# Fitting a nanobody to the helices of a sigma-B factor

A binder at this site must cover nonpolar side chains that lie among acidic ones on a helical surface. Shielding the former from water is favorable, but burying the latter without a partner is costly. The target is RNA polymerase sigma-B factor from Glycomyces, possibly a single domain of it. All structures and changes in binding described here come from computation, not experiment.

Target: MLVQHLPVPSTPTRADEFTPLLAQLQGLADGDPRAGLVREEVVIAAVPLLHHIAYRFTGRGLPQDQLLEIAAAALNAAVDRFTQARSGDFLAYAVPRIADELRRRCHTES

Starting nanobody: QVQLVESGGGLVQPGGSLRLSCVASGFISSSTIMNWFRQAPGKEREFVAGVYRGVPGTYYADSVKGRFTVSRDDAKNTVYLQMNSLKPEDTGVYYCKRFDFVTLRSLWGQGTQVTVSS

This is the structural model for those sequences.
């Protein structure tokens, strides 16, 4: 079970930070050069979450730098899928998918 | 072209201090995170500390919290790792790593040796 609410003192208020950014990203046309800047802000806001989730997979055969990179890639994929056809709670969508990809990679690459 | 150059490693006794520097030559975008990793002989590389533009801006492995402080000087494109109360288990090669969250690319420095022994 993945717990978003573990006491990590640096975790920001999630709903306030992600909702406007994802709405902004969804409103940009394909290929708009501003999309990269908005995506940067989404990922920056998620860094504490990425570390938290990746930490749970320490000691399963992958080095910590690779765990963080896998988590970041999974987050970017979740952003892409979420902005294409989704509404609702981004974290509820993204967190399980990040954890699943980490689990999968630890099984196949360890 | 961005290059990462670490310096400040050396031999120190237990309880001593060292300050590592990681200088980036060339362009660094705001979409990057700068991490310190270390690797002891025969062990996997492990995360030590990192700094990025967001909040809280810094974070640490549990094994170094309270002893190490990571900081940045944007004007100099430099990241520092202040290591205090060093222990033999802190021995290893310390690497600076840049990871770009937008392009998903990473770049490693060549590393600087830290040896803590009596």
């Amino acid at each position: 079970m993945l717990v978003q609410h573990l006491p990590v003192p640096s975790t920001p208020t999630r709903a306030d930070e992600f909702t406007p950014l994802l709405a902004q990203l969804q409103g940009l046309a394909d290929g708009d050069p501003r999309a990269g800047l908005v995506r940067e802000e989404v990922v920056i806001a998620a860094v504490p979450l990425l570390h938290h989730i990746a930490y749970r997979f320490t000691g399963r055969g992958l080095p910590q730098d690779q765990l963080l990179e896998i988590a970041a890639a999974a987050l970017n994929a979740a952003v892409d899928r979420f902005t294409q056809a989704r509404s609702g709670d981004f974290l509820a969508y993204a967190v399980p998918r990040i954890a699943d990809e980490l689990r999968r990679r630890c099984h196949t690459e360890s | 072209q961005v290059q990462l150059v670490e310096s400040g490693g050396g031999l120190v006794q237990p309880g001593g201090s060292l300050r590592l520097s990681c200088v980036a030559s060339g362009f660094i975008s705001s979409s990057t995170i700068m991490n310190w990793f270390r690797q002891a002989p025969g062990k996997e590389r492990e995360f030590v500390a990192g700094v990025y533009r967001g909040v809280p801006g810094t974070y640490y492995a549990d094994s170094v919290k309270g002893r190490f402080t990571v900081s940045r000087d944007d004007a100099k494109n430099t990241v520092y790792l202040q290591m205090n109360s060093l222990k033999p288990e802190d021995t290893g090669v310390y690497y600076c790593k840049r990871f770009d969250f937008v392009t998903l690319r990473s770049l490693w420095g060549q590393g600087t040796q830290v040896t803590v022994s009596s």

Numbering is sequential along each chain, with no antibody scheme applied. The target presents nonpolar V43, I44, V47, L68 and A72, acidic E40, E41, D65 and E69, and polar H51 and N76. The starting nanobody, our first lead, meets them through all three CDR loops and part of its framework.

## 1. I33V

The nanobody's I33, in CDR1, only grazes target V47 and H51. With valine here, the candidate is predicted to bind more tightly and becomes the current lead. V33 has no lasting target contact, but the pose shifts, so removing a methyl group may let the surrounding loops settle better.

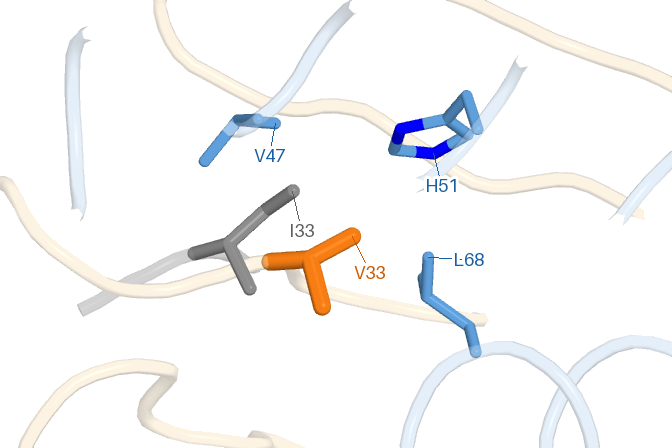
I33V near target V47, H51 and L68, with the old side chain gray, the new one orange and target residues blue. Here and below, any dashes link polar atoms that lie close in one sampled model; the description keeps to bonds found in a majority of the models.

## 2. S31D

S31, also in CDR1, rests against target E40. Aspartate makes a far poorer predicted binder, and the lead stays. No reliable pose emerges, so any explanation is tentative, but a carboxylate beside E40 would probably be repelled.

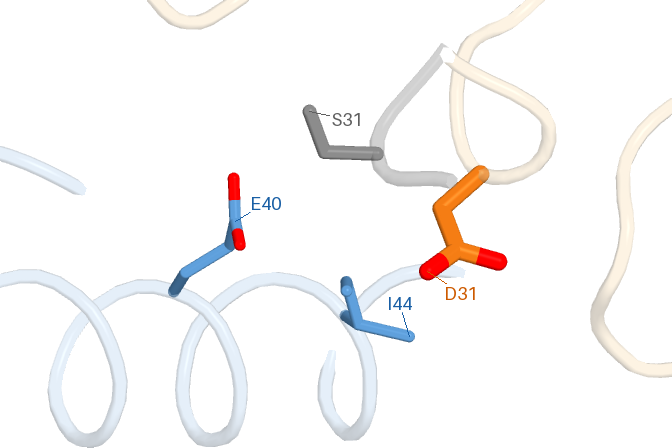
S31D laid onto the earlier design's pose, beside target E40 and I44.

## 3. K97R

In CDR3, K97 forms salt bridges with target D65 and E69. The arginine candidate is predicted to bind much more weakly and is dropped. R97 pairs only with E69, the pose moves, and the nanobody's S106 loses its hydrogen bond to E69. The charge is unchanged, which suggests that the broader guanidinium group fits poorly.

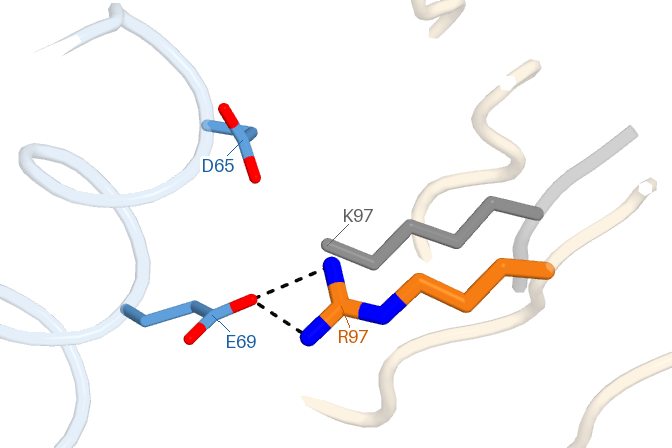
K97R with target D65 and E69.

## 4. F99L

F99 of CDR3 lies against target E69 and A72. Leucine is far inferior by the score and is not kept. This candidate has no trustworthy pose; perhaps a branched chain cannot replace the flat ring's support against the helix.

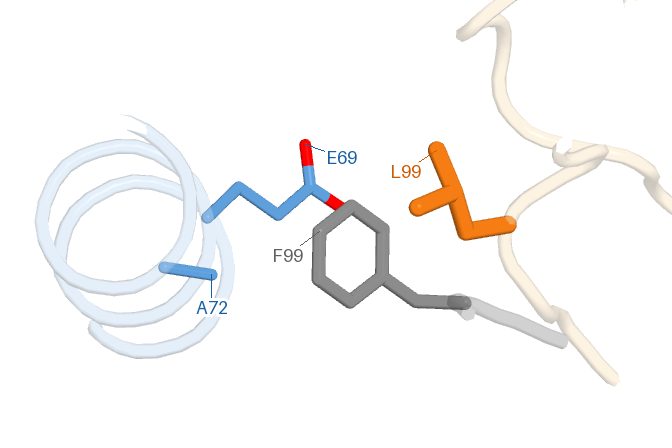
F99L superimposed on the earlier design's pose, with target E69 and A72.

## 5. S31Y

This candidate puts tyrosine in place of CDR1's S31, which leans on target E40. Predicted binding is much weaker, so serine remains. Y31 merely brushes E40 and I44. Taken with the aspartate result, this suggests that the position suits a small, uncharged residue in this pose.

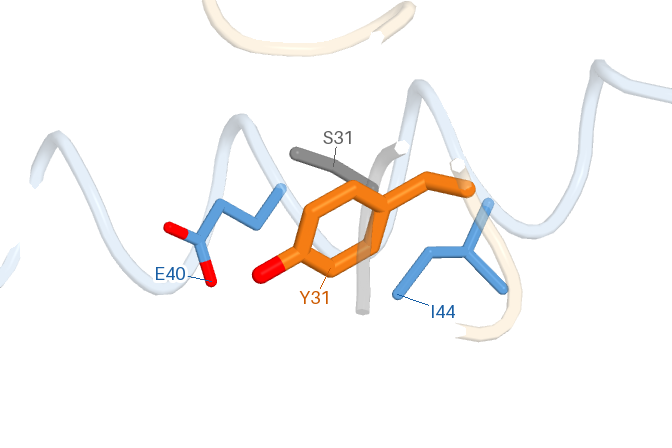
S31Y beside target E40 and I44.

## 6. G57L

G57, in CDR2, makes no sustained contact with the target. With leucine, the candidate is predicted to bind far more tightly and takes over as the current lead.

L57 packs against target H51 and the pose shifts. The nanobody's Y52 gains a hydrogen bond to H51, its V55 reaches I44, and its F47 meets D65. Meanwhile, S31 leaves E40, K97 releases D65, and S106 loses its hydrogen bond to E69. Better packing around CDR2 probably outweighs these losses. Because K97R lost the same K97 and S106 interactions, their loss alone is unlikely to explain that result.

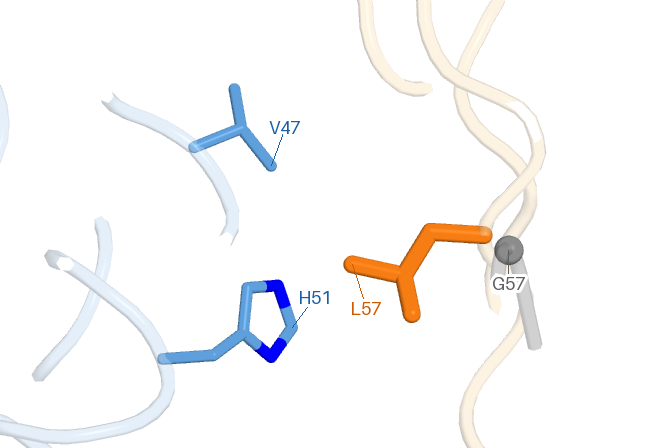
G57L with target V47 and H51.

## 7. S30R and Y52H

S30 in CDR1 barely reaches target E40 and I44, while Y52 in CDR2 packs against V47 and H51 and hydrogen-bonds to H51. Together, the mutations give a better predicted binder, which becomes the current lead.

R30 forms a salt bridge with target E41 and lies along I44, while H52 preserves the tyrosine's contacts. Arginine suits this spot chemically, with a nonpolar stem and a positive tip, but neither mutation is tested alone, so the credit cannot be divided.

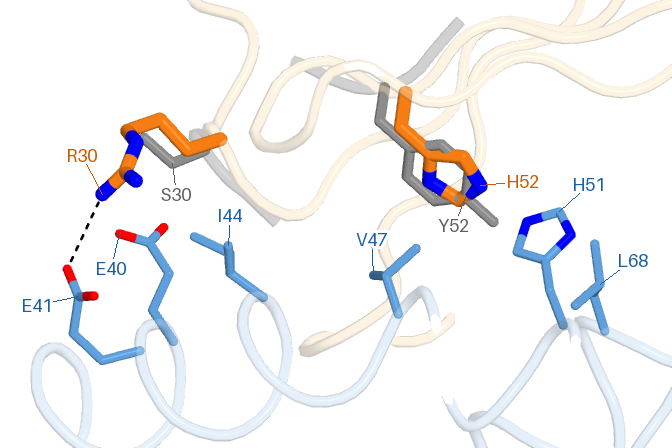
S30R and Y52H among target E40, E41, I44, V47, H51 and L68.

## 8. S29Y

CDR1's S29 skims target E40. Tyrosine leaves predicted binding about the same, and the lead is retained. Y29 also just skims E40, so the added ring apparently finds little to cover.

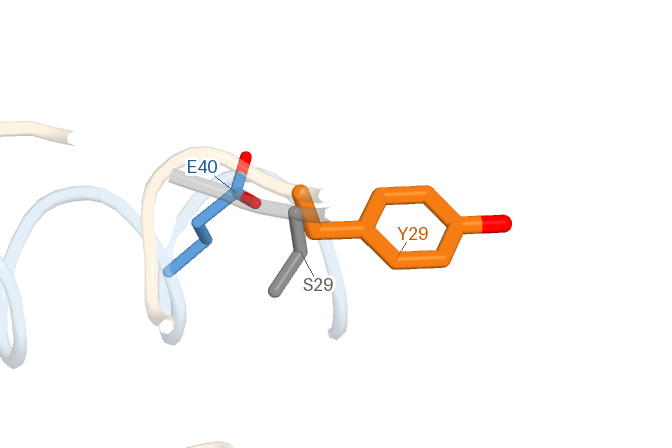
S29Y near target E40.

## 9. Y59F

Y59, in CDR2, sits against target H51, Q64 and L68. Phenylalanine is comparable by the score and is not adopted. F59 keeps H51 and L68 but loses Q64, and the nanobody's F99 slips off A72. The hydroxyl seems dispensable.

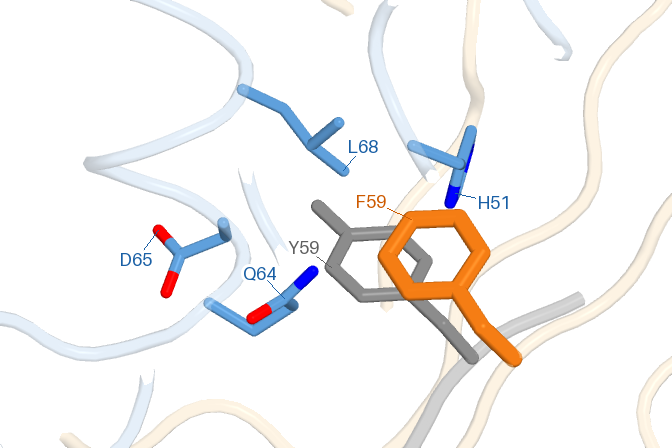
Y59F with target H51, Q64, D65 and L68.

## 10. R53G and F101L

R53 in CDR2 has no stable target contact. F101 in CDR3 packs against target V43, L50 and A72, and its backbone hydrogen-bonds to N76. The double mutant is predicted to bind about as well as the lead, which stays.

G53 remains out of contact. L101 trades L50 for L68 and keeps its other interactions, while the nanobody's F99 loses A72. Leucine may supply enough nonpolar bulk, though the two mutations could mask each other's effects.

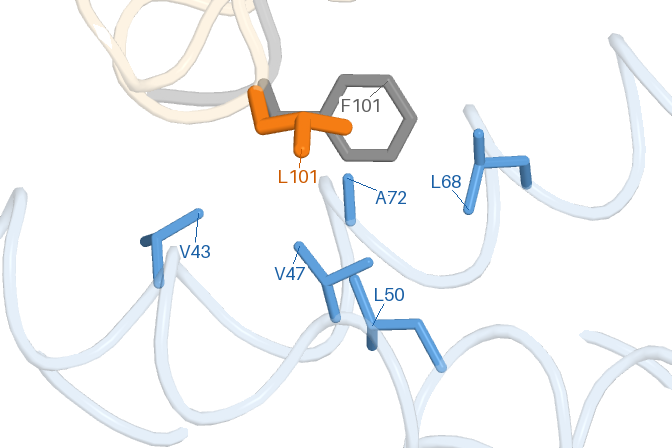
F101L among target V43, V47, L50, L68 and A72.

## 11. M34I and R105D

Neither M34 in CDR1 nor R105 in CDR3 steadily touches the target. Mutating both makes little difference to predicted binding, and neither change is carried forward. I34 and D105 also stay clear of the target, which may be why even a charge reversal is tolerated.

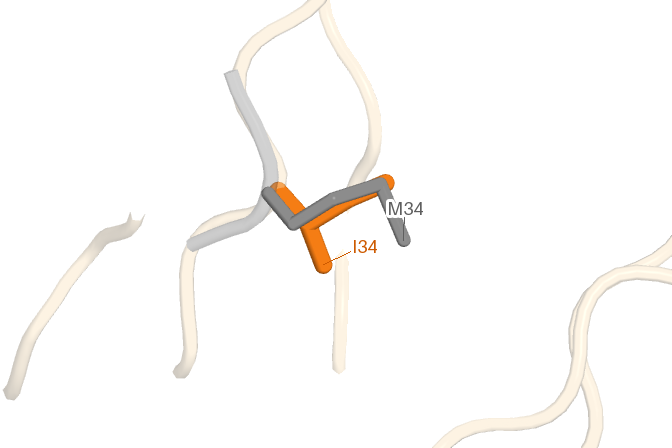
M34I, with no target residue near enough to draw.

## 12. L104V

L104 of CDR3 covers target A72 and A73. By the score, valine is level with the lead, so leucine stays. The shorter V104 reaches only A73, suggesting that this position's contact with A72 adds little.

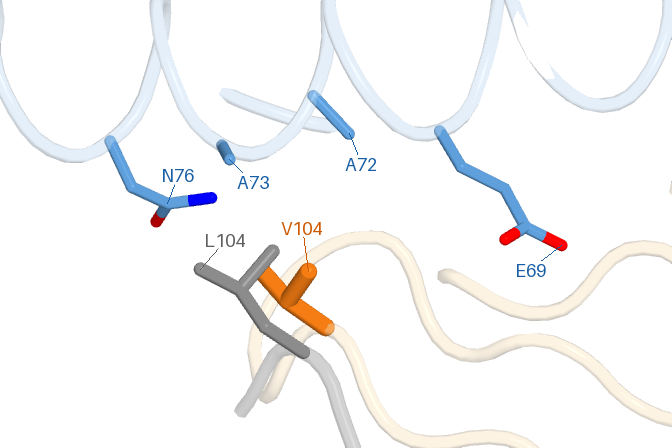
L104V with target E69, A72, A73 and N76.

## 13. G54D

G54, in CDR2, lightly touches target I44. Aspartate yields a similar predicted binder and is set aside. D54 packs against I44, the nanobody's R30 adds packing and a salt bridge with E40, and its V55 meets P48. These contacts do not explain the flat outcome.

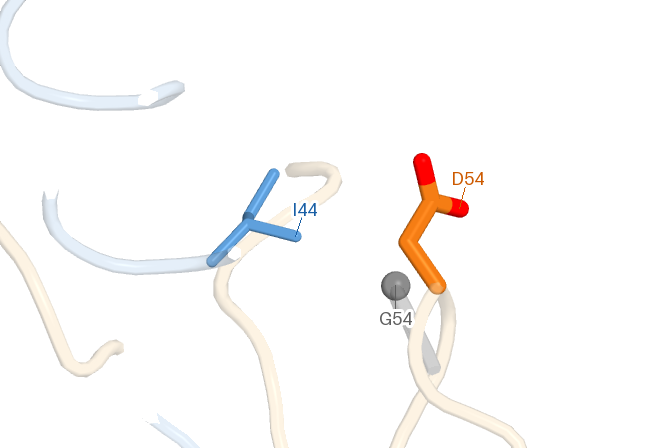
G54D next to target I44.

## 14. L57F

CDR2's L57 rests on target H51. With phenylalanine, predicted binding is essentially unchanged, and the lead keeps leucine. F57 spreads across Q4, V47, P48 and H51. Both side chains cover H51, so that coverage may matter more than added reach.

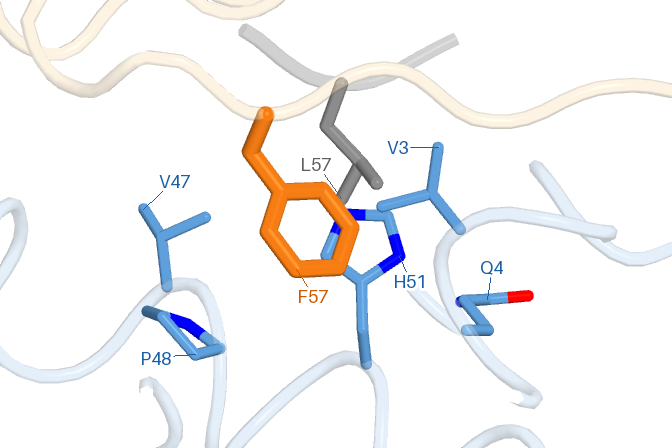
L57F with target V3, Q4, V47, P48 and H51.

## 15. G54S

Here serine replaces G54, the CDR2 residue at the edge of target I44. The score shows no clear difference, and glycine remains. S54 packs against I44, and the nanobody's R30 gains a salt bridge with E40. As with aspartate, extra contacts bring no predicted benefit, perhaps because they are offset by lost backbone freedom.

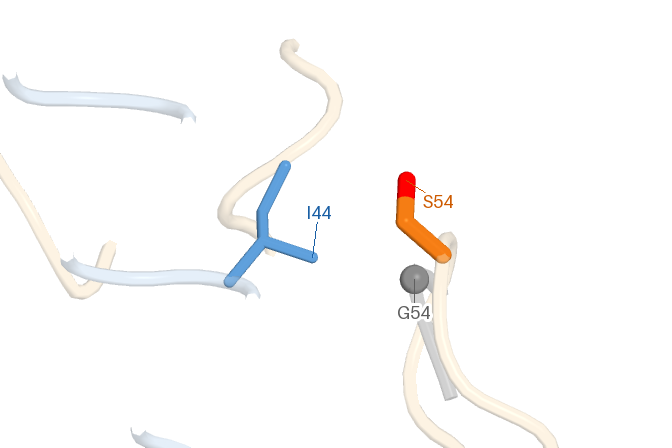
G54S next to target I44.

## 16. Y59Q

Glutamine replaces Y59, whose ring in CDR2 contacts target H51, Q64 and L68. The candidate is predicted to bind about as tightly and does not displace the lead. Q59 loses Q64 and L68 but packs against H51 and hydrogen-bonds to it. All three residues tried here touch H51, which may be what this position needs.

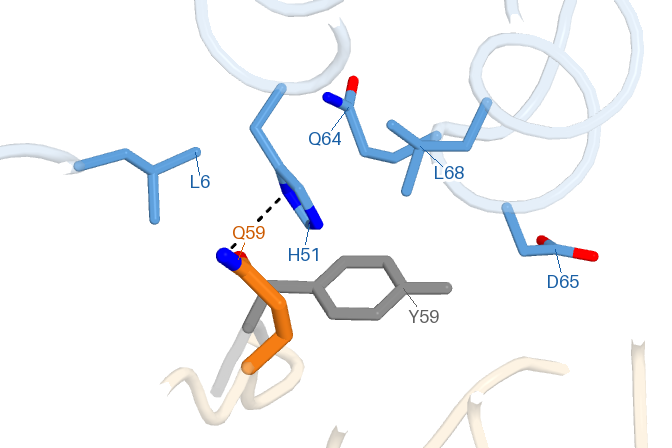
Y59Q with target L6, H51, Q64, D65 and L68.

## What the predictions favor

The best design is candidate 7, carrying I33V, G57L, S30R and Y52H. It is predicted to bind far more tightly than the starting nanobody, with a confidently modelled interface.

Final nanobody: QVQLVESGGGLVQPGGSLRLSCVASGFISRSTVMNWFRQAPGKEREFVAGVHRGVPLTYYADSVKGRFTVSRDDAKNTVYLQMNSLKPEDTGVYYCKRFDFVTLRSLWGQGTQVTVSS

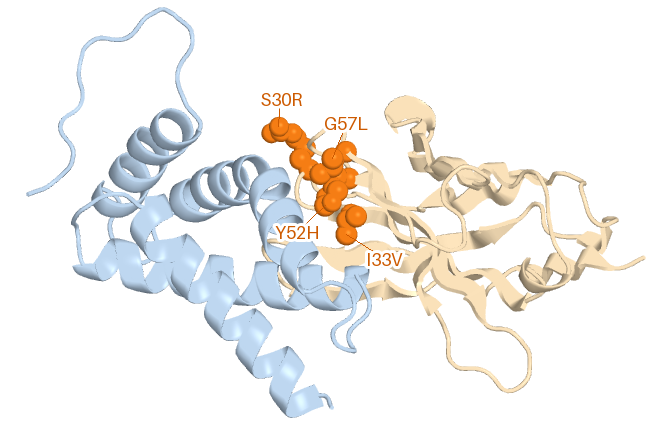
The final complex, with the target pale blue, the nanobody pale orange and the side chains that differ from the start as orange spheres.

Around target V47 and H51, the predictions favor close coverage by CDR2. Position 57 does best with a sizeable nonpolar side chain, either leucine or phenylalanine. H52 supplies packing and a hydrogen bond, while position 59 accepts an aromatic ring or glutamine. Nearby in CDR1, valine is preferred to isoleucine at 33.

The target's acidic residues are met by positive partners: K97 for E69, and R30, introduced together with H52, for E41. Framework F37 and F47 lie against D65. CDR3 covers the nonpolar surface around V43, A72 and A73, where the predictions favor phenylalanine at 99 but tolerate smaller nonpolar residues at 104 and, alongside R53G, at 101. The backbone of 101 holds target N76.

The changes to avoid, all tested before the G57L pose shift, are aspartate or tyrosine at 31, arginine at 97 and leucine at 99. Simply adding contacts at 54, or enlarging leucine at 57, offers no predicted gain.